# Designing a minibinder against a DUF4253 protein

The target is a DUF4253 domain-containing protein from Acinetobacter gerneri.

Target sequence: MKSELFKTLKLIFPELNQSTQPDDPSDFDALLIWVNATRQNIMKMDMDEPTENLDMSYPLIKNKINTDALAEKISDEIQEAYDHFQEGDHEQDLDHAYSYEDQMLQDIVFKNINEVADDLEMALFVIQAENPYWLLVPVDNEMNDQLLIVFNDIYDEEMPMIMFG

Starting binder sequence: SEEELLSIIEAAIALAEEYSEYIDPETIERLKEAREELLETGSADLQEVFDLQVDVLRAMKESPEVPLEARQSMFKIRHSFFKYLRMIAQQ

Predicted structure:
């Protein structure tokens, strides 16, 4: 069951067959190093700098996506959301403001990445952590469902994977 | 802590001063007043600091000479402010 995650990832990212896989599938840091060894397949969304490093994503670069324009679009939407945040109910409850802002940033970033993914016929997956990770995988309903199953069998309690959308 | 809020306000002032040509001087002065209030009394008007940061962001967006990176730096300062709010809510 734990080895099914490595098998599934090798099917999605065939270059992983050329690299030494880690021993323990529940060691996320080792998993991340392995999956990203040749090209950046799994990205980290830094909540402090949510539009940084989009130009490191292999699927975006390979498909010649204008990542500067994407970062600008996301930044404009973040600014618009901050404007509405000043006008909205969130202003009246500063004790909970941080949870709305985190979700707002993630929603804006992943909605915009997902729009690009749709154009590329790729599915966006998000690994839910304080600084979320994300990856683009070719749309394949059976393989997409398998990825969710095998990842969450290990990580469901700590950082579950979802398919965005 | 007081030190974290002070750091957040000082970062906003420094960034706004870097682009002062495009930002209402009153906005920068009110940020400096918030800093002085914090130093003198141990507290600042959190709603005022929040609103002043929005005013800086709006001015930067409306000014074509201000690079995107400046607005992104302000987003980082605002995210730090929300993290500060989380910290004091947990005390």
């Amino acid at each position: 069951m734990k080895s099914e995650l490595f098998k599934t990832l090798k099917l999605i990212f065939p270059e992983l067959n050329q690299s030494t896989q880690p021993d323990d599938p529940s060691d996320f840091d080792a998993l991340l190093i392995w999956v990203n060894a040749t090209r950046q397949n799994i990205m980290k969304m830094d909540m402090d700098e949510p539009t940084e490093n989009l130009d490191m994503s292999y699927p975006l670069i390979k498909n010649k996506i204008n990542t500067d324009a994407l970062a600008e679009k996301i930044s404009d939407e973040i600014q618009e959301a901050y404007d509405h945040f000043q006008e909205g109910d969130h202003e009246q409850d500063l004790d909970h403001a941080y949870s709305y802002e985190d979700q707002m940033l993630q929603d804006i970033v992943f909605k915009n990445i997902n729009e690009v993914a749709d154009d590329l016929e790729m599915a966006l997956f998000v690994i839910q952590a304080e600084n979320p990770y994300w990856l683009l995988v070719p749309v394949d309903n059976e393989m997409n469902d398998q990825l969710l199953i095998v990842f969450n069998d290990i990580y469901d309690e700590e950082m579950p994977m979802i398919m965005f959308g | 802590s007081e030190e974290e809020l002070l750091s957040i306000i000082e970062a906003a002032i420094a960034l706004a001063e870097e682009y002062s040509e495009y930002i209402d001087p009153e906005t920068i002065e009110r940020l400096k007043e918030a800093r002085e209030e914090l130093l003198e009394t141990g507290s600042a008007d959190l709603q005022e600091v929040f609103d002043l940061q929005v005013d800086v962001l709006r001015a930067m967006k409306e000014s074509p000479e201000v690079p995107l990176e400046a607005r992104q730096s302000m987003f980082k300062i605002r995210h730090s402010f929300f993290k500060y709010l989380r910290m004091i809510a947990q005390q």

All structures and binding effects described here are computed, not measured.

1. With the swap Q47M in binder helix 3, predicted binding is essentially unchanged. Glutamine has no consistent partner, whereas methionine reaches the target's L94. That hydrophobic contact seems to add little, and the starting design stays.

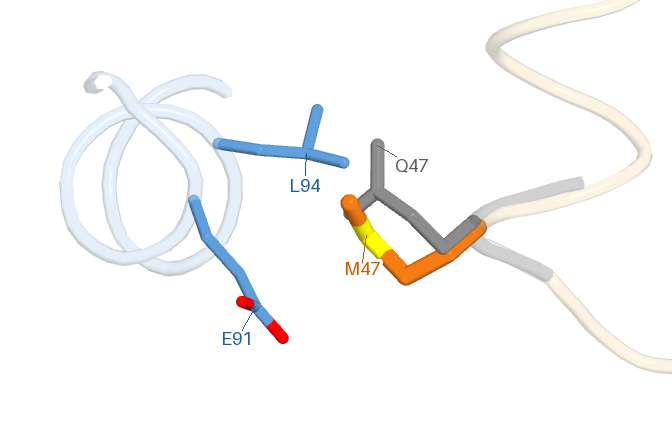
Q47M near target E91 and L94, with the old side chain gray, the new one orange and target residues blue. In every panel, a dashed line is a polar contact in that particular model; a bond that most other predictions lack is treated as absent in the text.

2. The helix 4 mutant R78I is predicted to bind far more tightly. Both side chains rest against target Y82, but compact, nonpolar isoleucine may suit the aromatic ring without the cost of burying a charge. Binder V54 now also meets Y82, and binder H79 hydrogen-bonds to the backbone of target M47, although hydrogen bonds to target Q79 and S75 disappear. This becomes the best design so far.

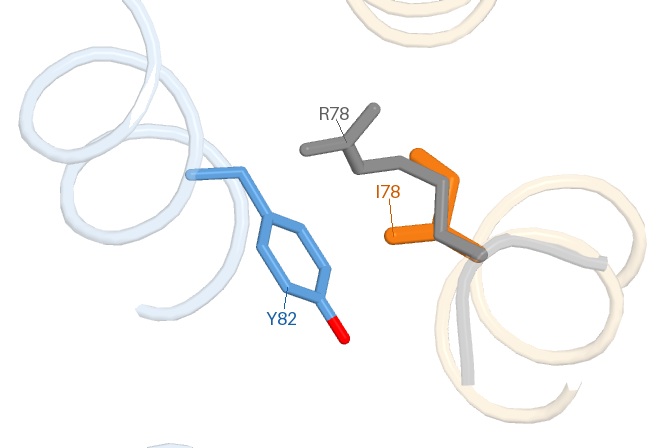
R78I beside target Y82.

3. Combining Q47F, R71H, K76R and R86Y sends computed binding sharply down. Binder H71 and Y86 lose the arginines' salt bridges to target D76 and D102, a plausible cost on this acidic surface. Binder R76 keeps the bridge to target E49, and F47 extends from target L94 to H90 and E91, apparently without making up the loss.

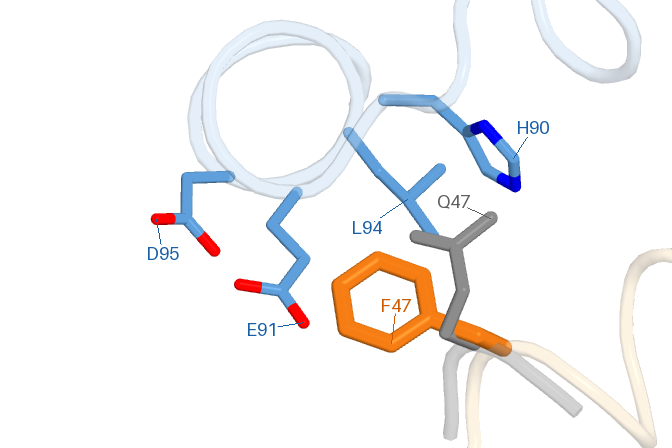
Q47F among target H90, E91, L94 and D95.

4. The mutant carrying V54L, F75E, F82W and R86F ranks far worse. It cannot be placed reliably on the target, so only the old contacts offer clues. F75E puts a charge where a ring met target I78 and Y82, F82W enlarges a closely surrounded side chain, and R86F removes the partner of target D102. Any of these could contribute.

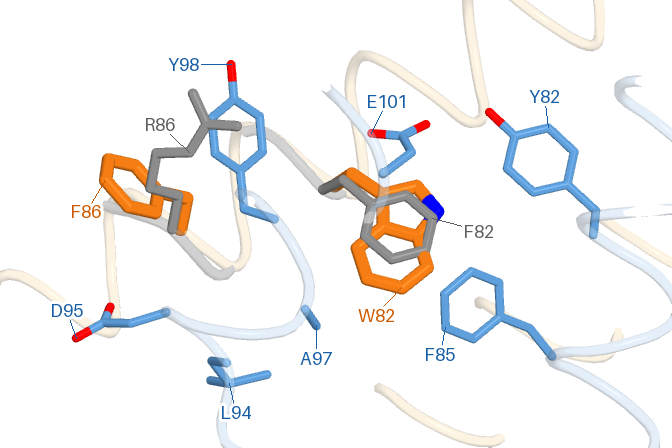
F82W and R86F with target Y82, F85, A97, Y98 and E101.

5. E4V leaves computed binding about where it was. This helix 1 position makes no lasting contact with the target as either glutamate or valine, and the swap is not kept.

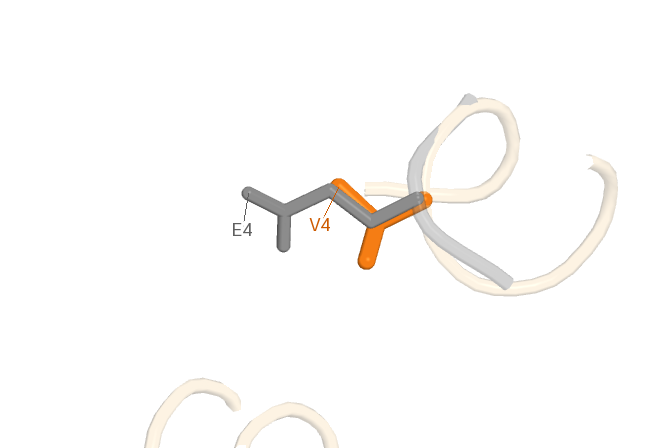
E4V, with no target residue near enough to draw.

6. Predicted binding is stronger with L15A, E29K, D51N and F75I, and all four enter the best design so far. Binder positions 15 and 29, in helices 1 and 2, do not engage the target, while 51 keeps its backbone hydrogen bond to target Q86. The smaller binder I75 still lies against target S75 and I78 but no longer reaches Q79 or Y82. It may fit more comfortably, but the contacts do not explain the gain, and no swap can be credited alone.

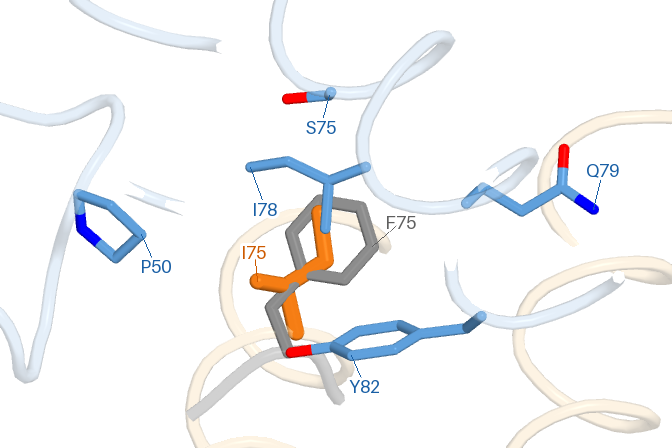
F75I with target P50, S75, I78, Q79 and Y82.

7. R58V, F82N, L85V and A89V make the modelled interface deteriorate greatly. Binder F82 sat among target Y82, F85, A97, Y98 and E101; the small, polar asparagine reaches only E101, probably leaving an aromatic pocket underfilled. Binder V58 gives up a salt bridge to target D83 and a hydrogen bond to Q86. V89 loses target Y98, while V85 keeps its neighbors.

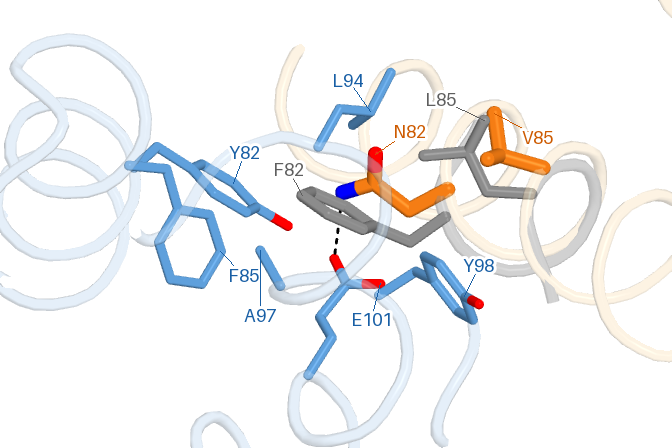
F82N and L85V with target Y82, F85, L94, Y98 and E101.

8. With K61L alone, the binder is predicted to bind more weakly. The helix 3 lysine lay against target D76, whereas leucine meets target S75 and Q79, and binder R71 loses its salt bridge to D76. A positive charge near this aspartate seems more useful than extra nonpolar contact.

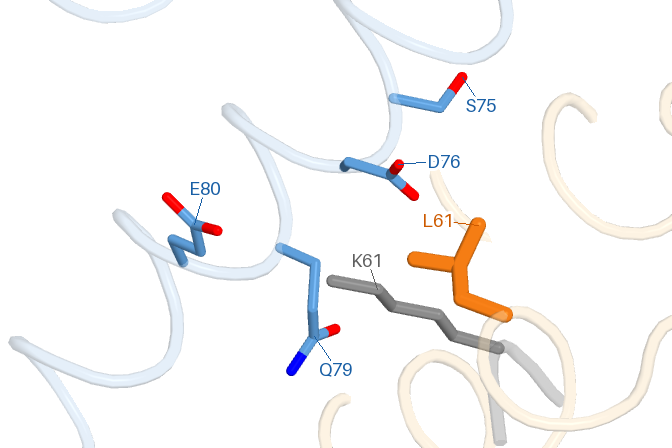
K61L near target S75, D76, Q79 and E80.

9. Together, L57D, L68Y, K76Y and R86L rank much worse. Binder D57 hydrogen-bonds to target Q79 but brings a negative charge close to target D83. Binder Y76 and L86 forfeit salt bridges to target E49 and D102, and Y68 only grazes target A71. Poorer charge matching may outweigh the new hydrogen bonds from Y76 to target T51 and E52.

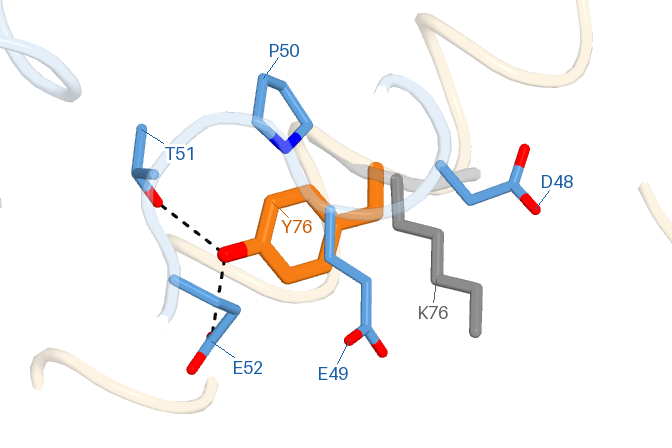
K76Y beside target D48, E49, P50, T51 and E52.

10. Under K61E, H79Y, F81Y and L85T, computed binding goes far down. The mutant has no trustworthy bound arrangement. Binder H79 had hydrogen-bonded to target E101 and the M47 backbone, a geometry the longer tyrosine is unlikely to copy. K61E also puts an acid where lysine met target D76, and the other swaps add polarity at positions that touched target L94.

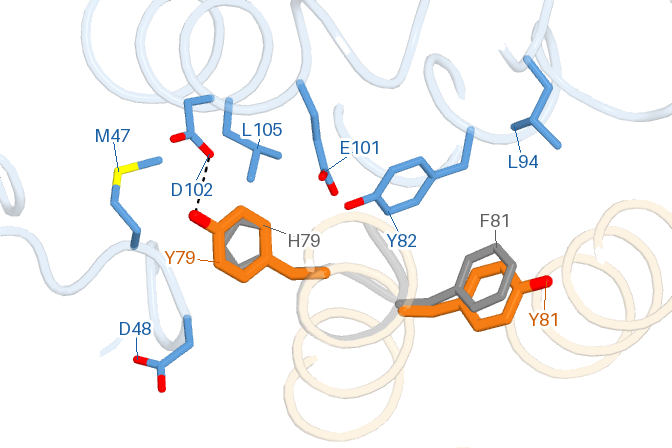
H79Y and F81Y with target M47, Y82, L94, E101 and L105.

11. Q47L, F82Y, K83Y and L85W give weaker predicted binding. Binder positions 47, 82 and 85 keep the same target neighbors, but Y83 loses the lysine's salt bridge to target D48 and finds no replacement. That is the most visible loss, though the larger rings at 82 and 85 could also fit less well.

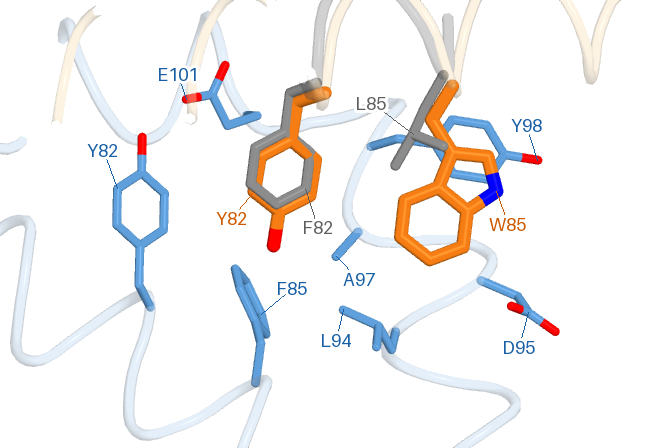
F82Y and L85W among target Y82, F85, L94, A97 and Y98.

12. The single swap L68G ranks worse. Leucine covered target A71 and E72, which glycine cannot do without a side chain, and binder Q72 loses its hydrogen bond to target T51. Glycine's flexibility may also loosen this part of helix 4.

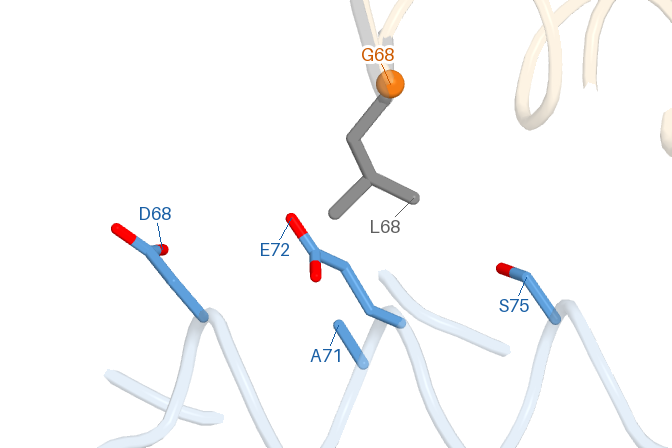
L68G near target D68, A71, E72 and S75.

13. The mutant with L68K, R71Y, R86A and A89L is predicted to bind far more weakly. Removing the two binder arginines eliminates their salt bridges to target E72, D76 and D102. New bridges from binder K68 to target D68 and from binder K61 to target D76 appear insufficient, as does L89's added contact with target D95. Mutant 3 replaces the same arginines, again alongside other swaps.

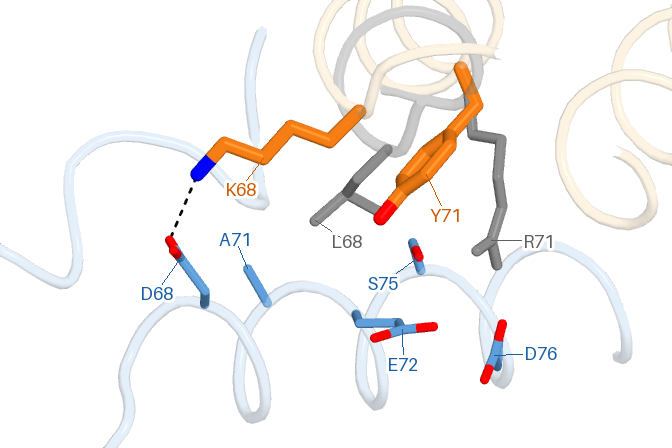
L68K and R71Y with target D68, A71, E72, S75 and D76.

14. With Q47L, F50I, L68Y and H79I, the modelled interface deteriorates severely. Binder I79 keeps contact with target L105 but cannot form histidine's hydrogen bonds to target M47 and E101. Binder I50 retains target F85 while losing Q86 and L94, and L47 shifts from target L94 to E91. These losses probably outweigh the hydrogen bonds that binder Y68 gains to target A71 and S75.

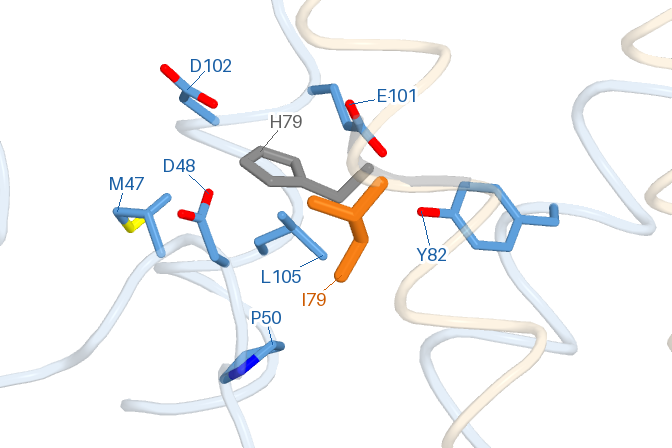
H79I among target M47, D48, P50, E101 and L105.

15. Predicted binding is much weaker after K29E, S43E, I75W and I78R. No dependable complex emerges. Binder positions 29 and 43 had no stable target partners, so suspicion falls on the other two. Tryptophan may be too bulky beside target S75 and I78, and I78R undoes the swap that helped by itself in mutant 2.

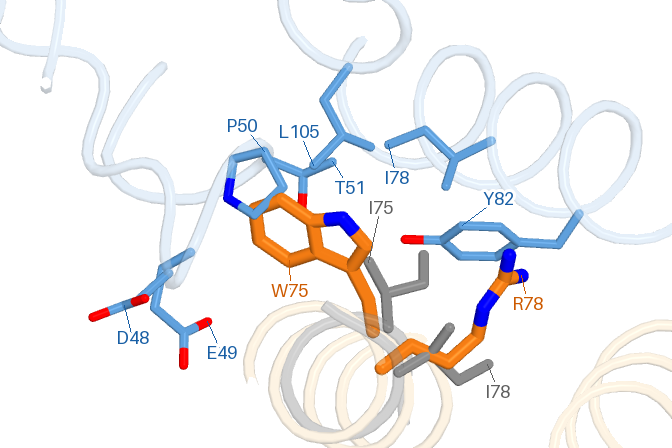
I75W and I78R laid onto the earlier design's pose, near target E49, P50, I78, Y82 and L105.

16. L85I ranks about level with the best design so far and is not adopted. Isoleucine touches target L94 and Y98 just as leucine does, suggesting that this hydrophobic patch tolerates either branching pattern.

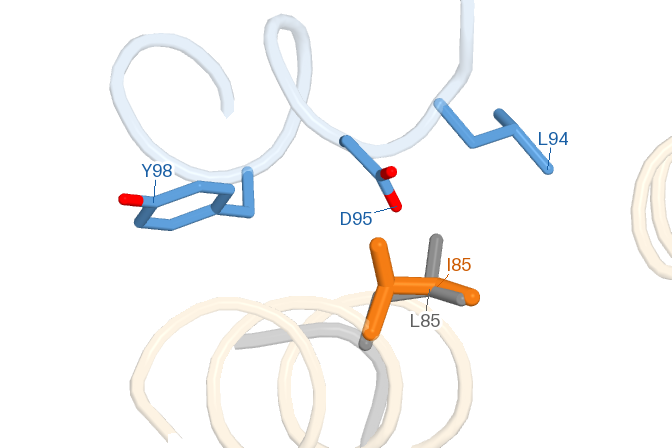
L85I beside target L94, D95 and Y98.

17. Computed binding goes down with F50E. The helix 3 phenylalanine lay across target F85, Q86 and L94, whereas glutamate only brushes target F85 and Y98. Binder F82, L85 and A89 each lose a contact too, so a charge here seems to unsettle the surrounding hydrophobic cluster.

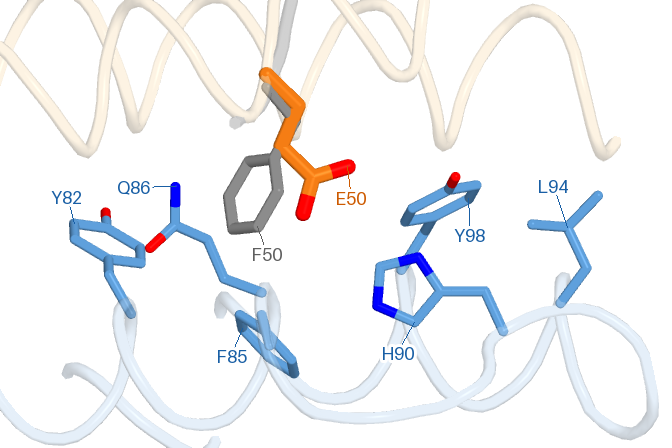
F50E with target Y82, F85, Q86, L94 and Y98.

18. R86K makes little difference to predicted binding, and arginine stays. Lysine preserves the salt bridge to target D102 and the contact with Y98 but drops a hydrogen bond to the Y98 backbone. The charge probably matters more than that bond.

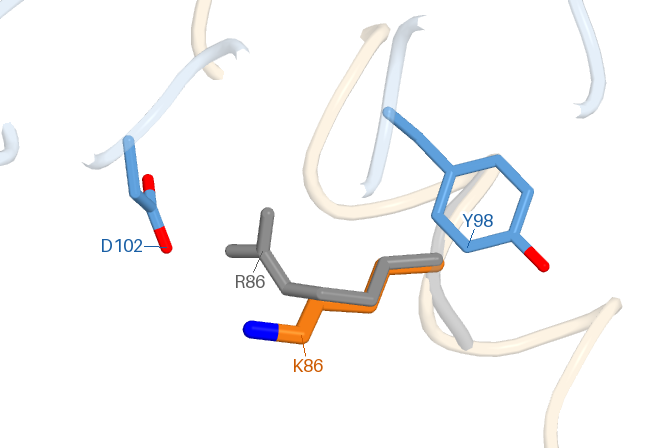
R86K beside target Y98 and D102.

The best design overall is mutant 6, which carries L15A, E29K, D51N, F75I and R78I. It ranks far better than the start, and its interface is modelled with confidence.

Final binder sequence: SEEELLSIIEAAIAAAEEYSEYIDPETIKRLKEAREELLETGSADLQEVFNLQVDVLRAMKESPEVPLEARQSMIKIIHSFFKYLRMIAQQ

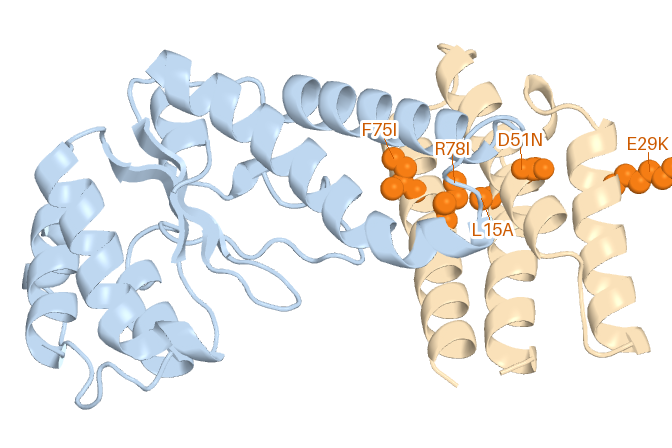
The final complex, with the target pale blue, the binder pale orange and side chains that differ from the start as orange spheres.

The predictions favor a binder whose helices 3 and 4 present a hydrophobic center to target Y82, F85, L94 and Y98. Single swaps support isoleucine over arginine at binder position 78 and phenylalanine over glutamate at 50, while 85 accepts leucine or isoleucine. Farther along the interface, leucine is preferred to glycine at 68. Combined swaps suggest, less firmly, keeping binder I75, the aromatic F82 and the hydrogen-bonding H79.

Around that center, the predictions favor positive side chains facing the target's acids: binder R58 with target D83, K61 with D76, R71 with E72 and D76, K76 with E49, K83 with D48, and arginine or lysine at 86 with D102. Among these positions, only 61 and 86 are tested alone. The changes to avoid, as modelled, are putting charge into the hydrophobic center, bringing acids near the target's acids, and trading salt bridges for bulk.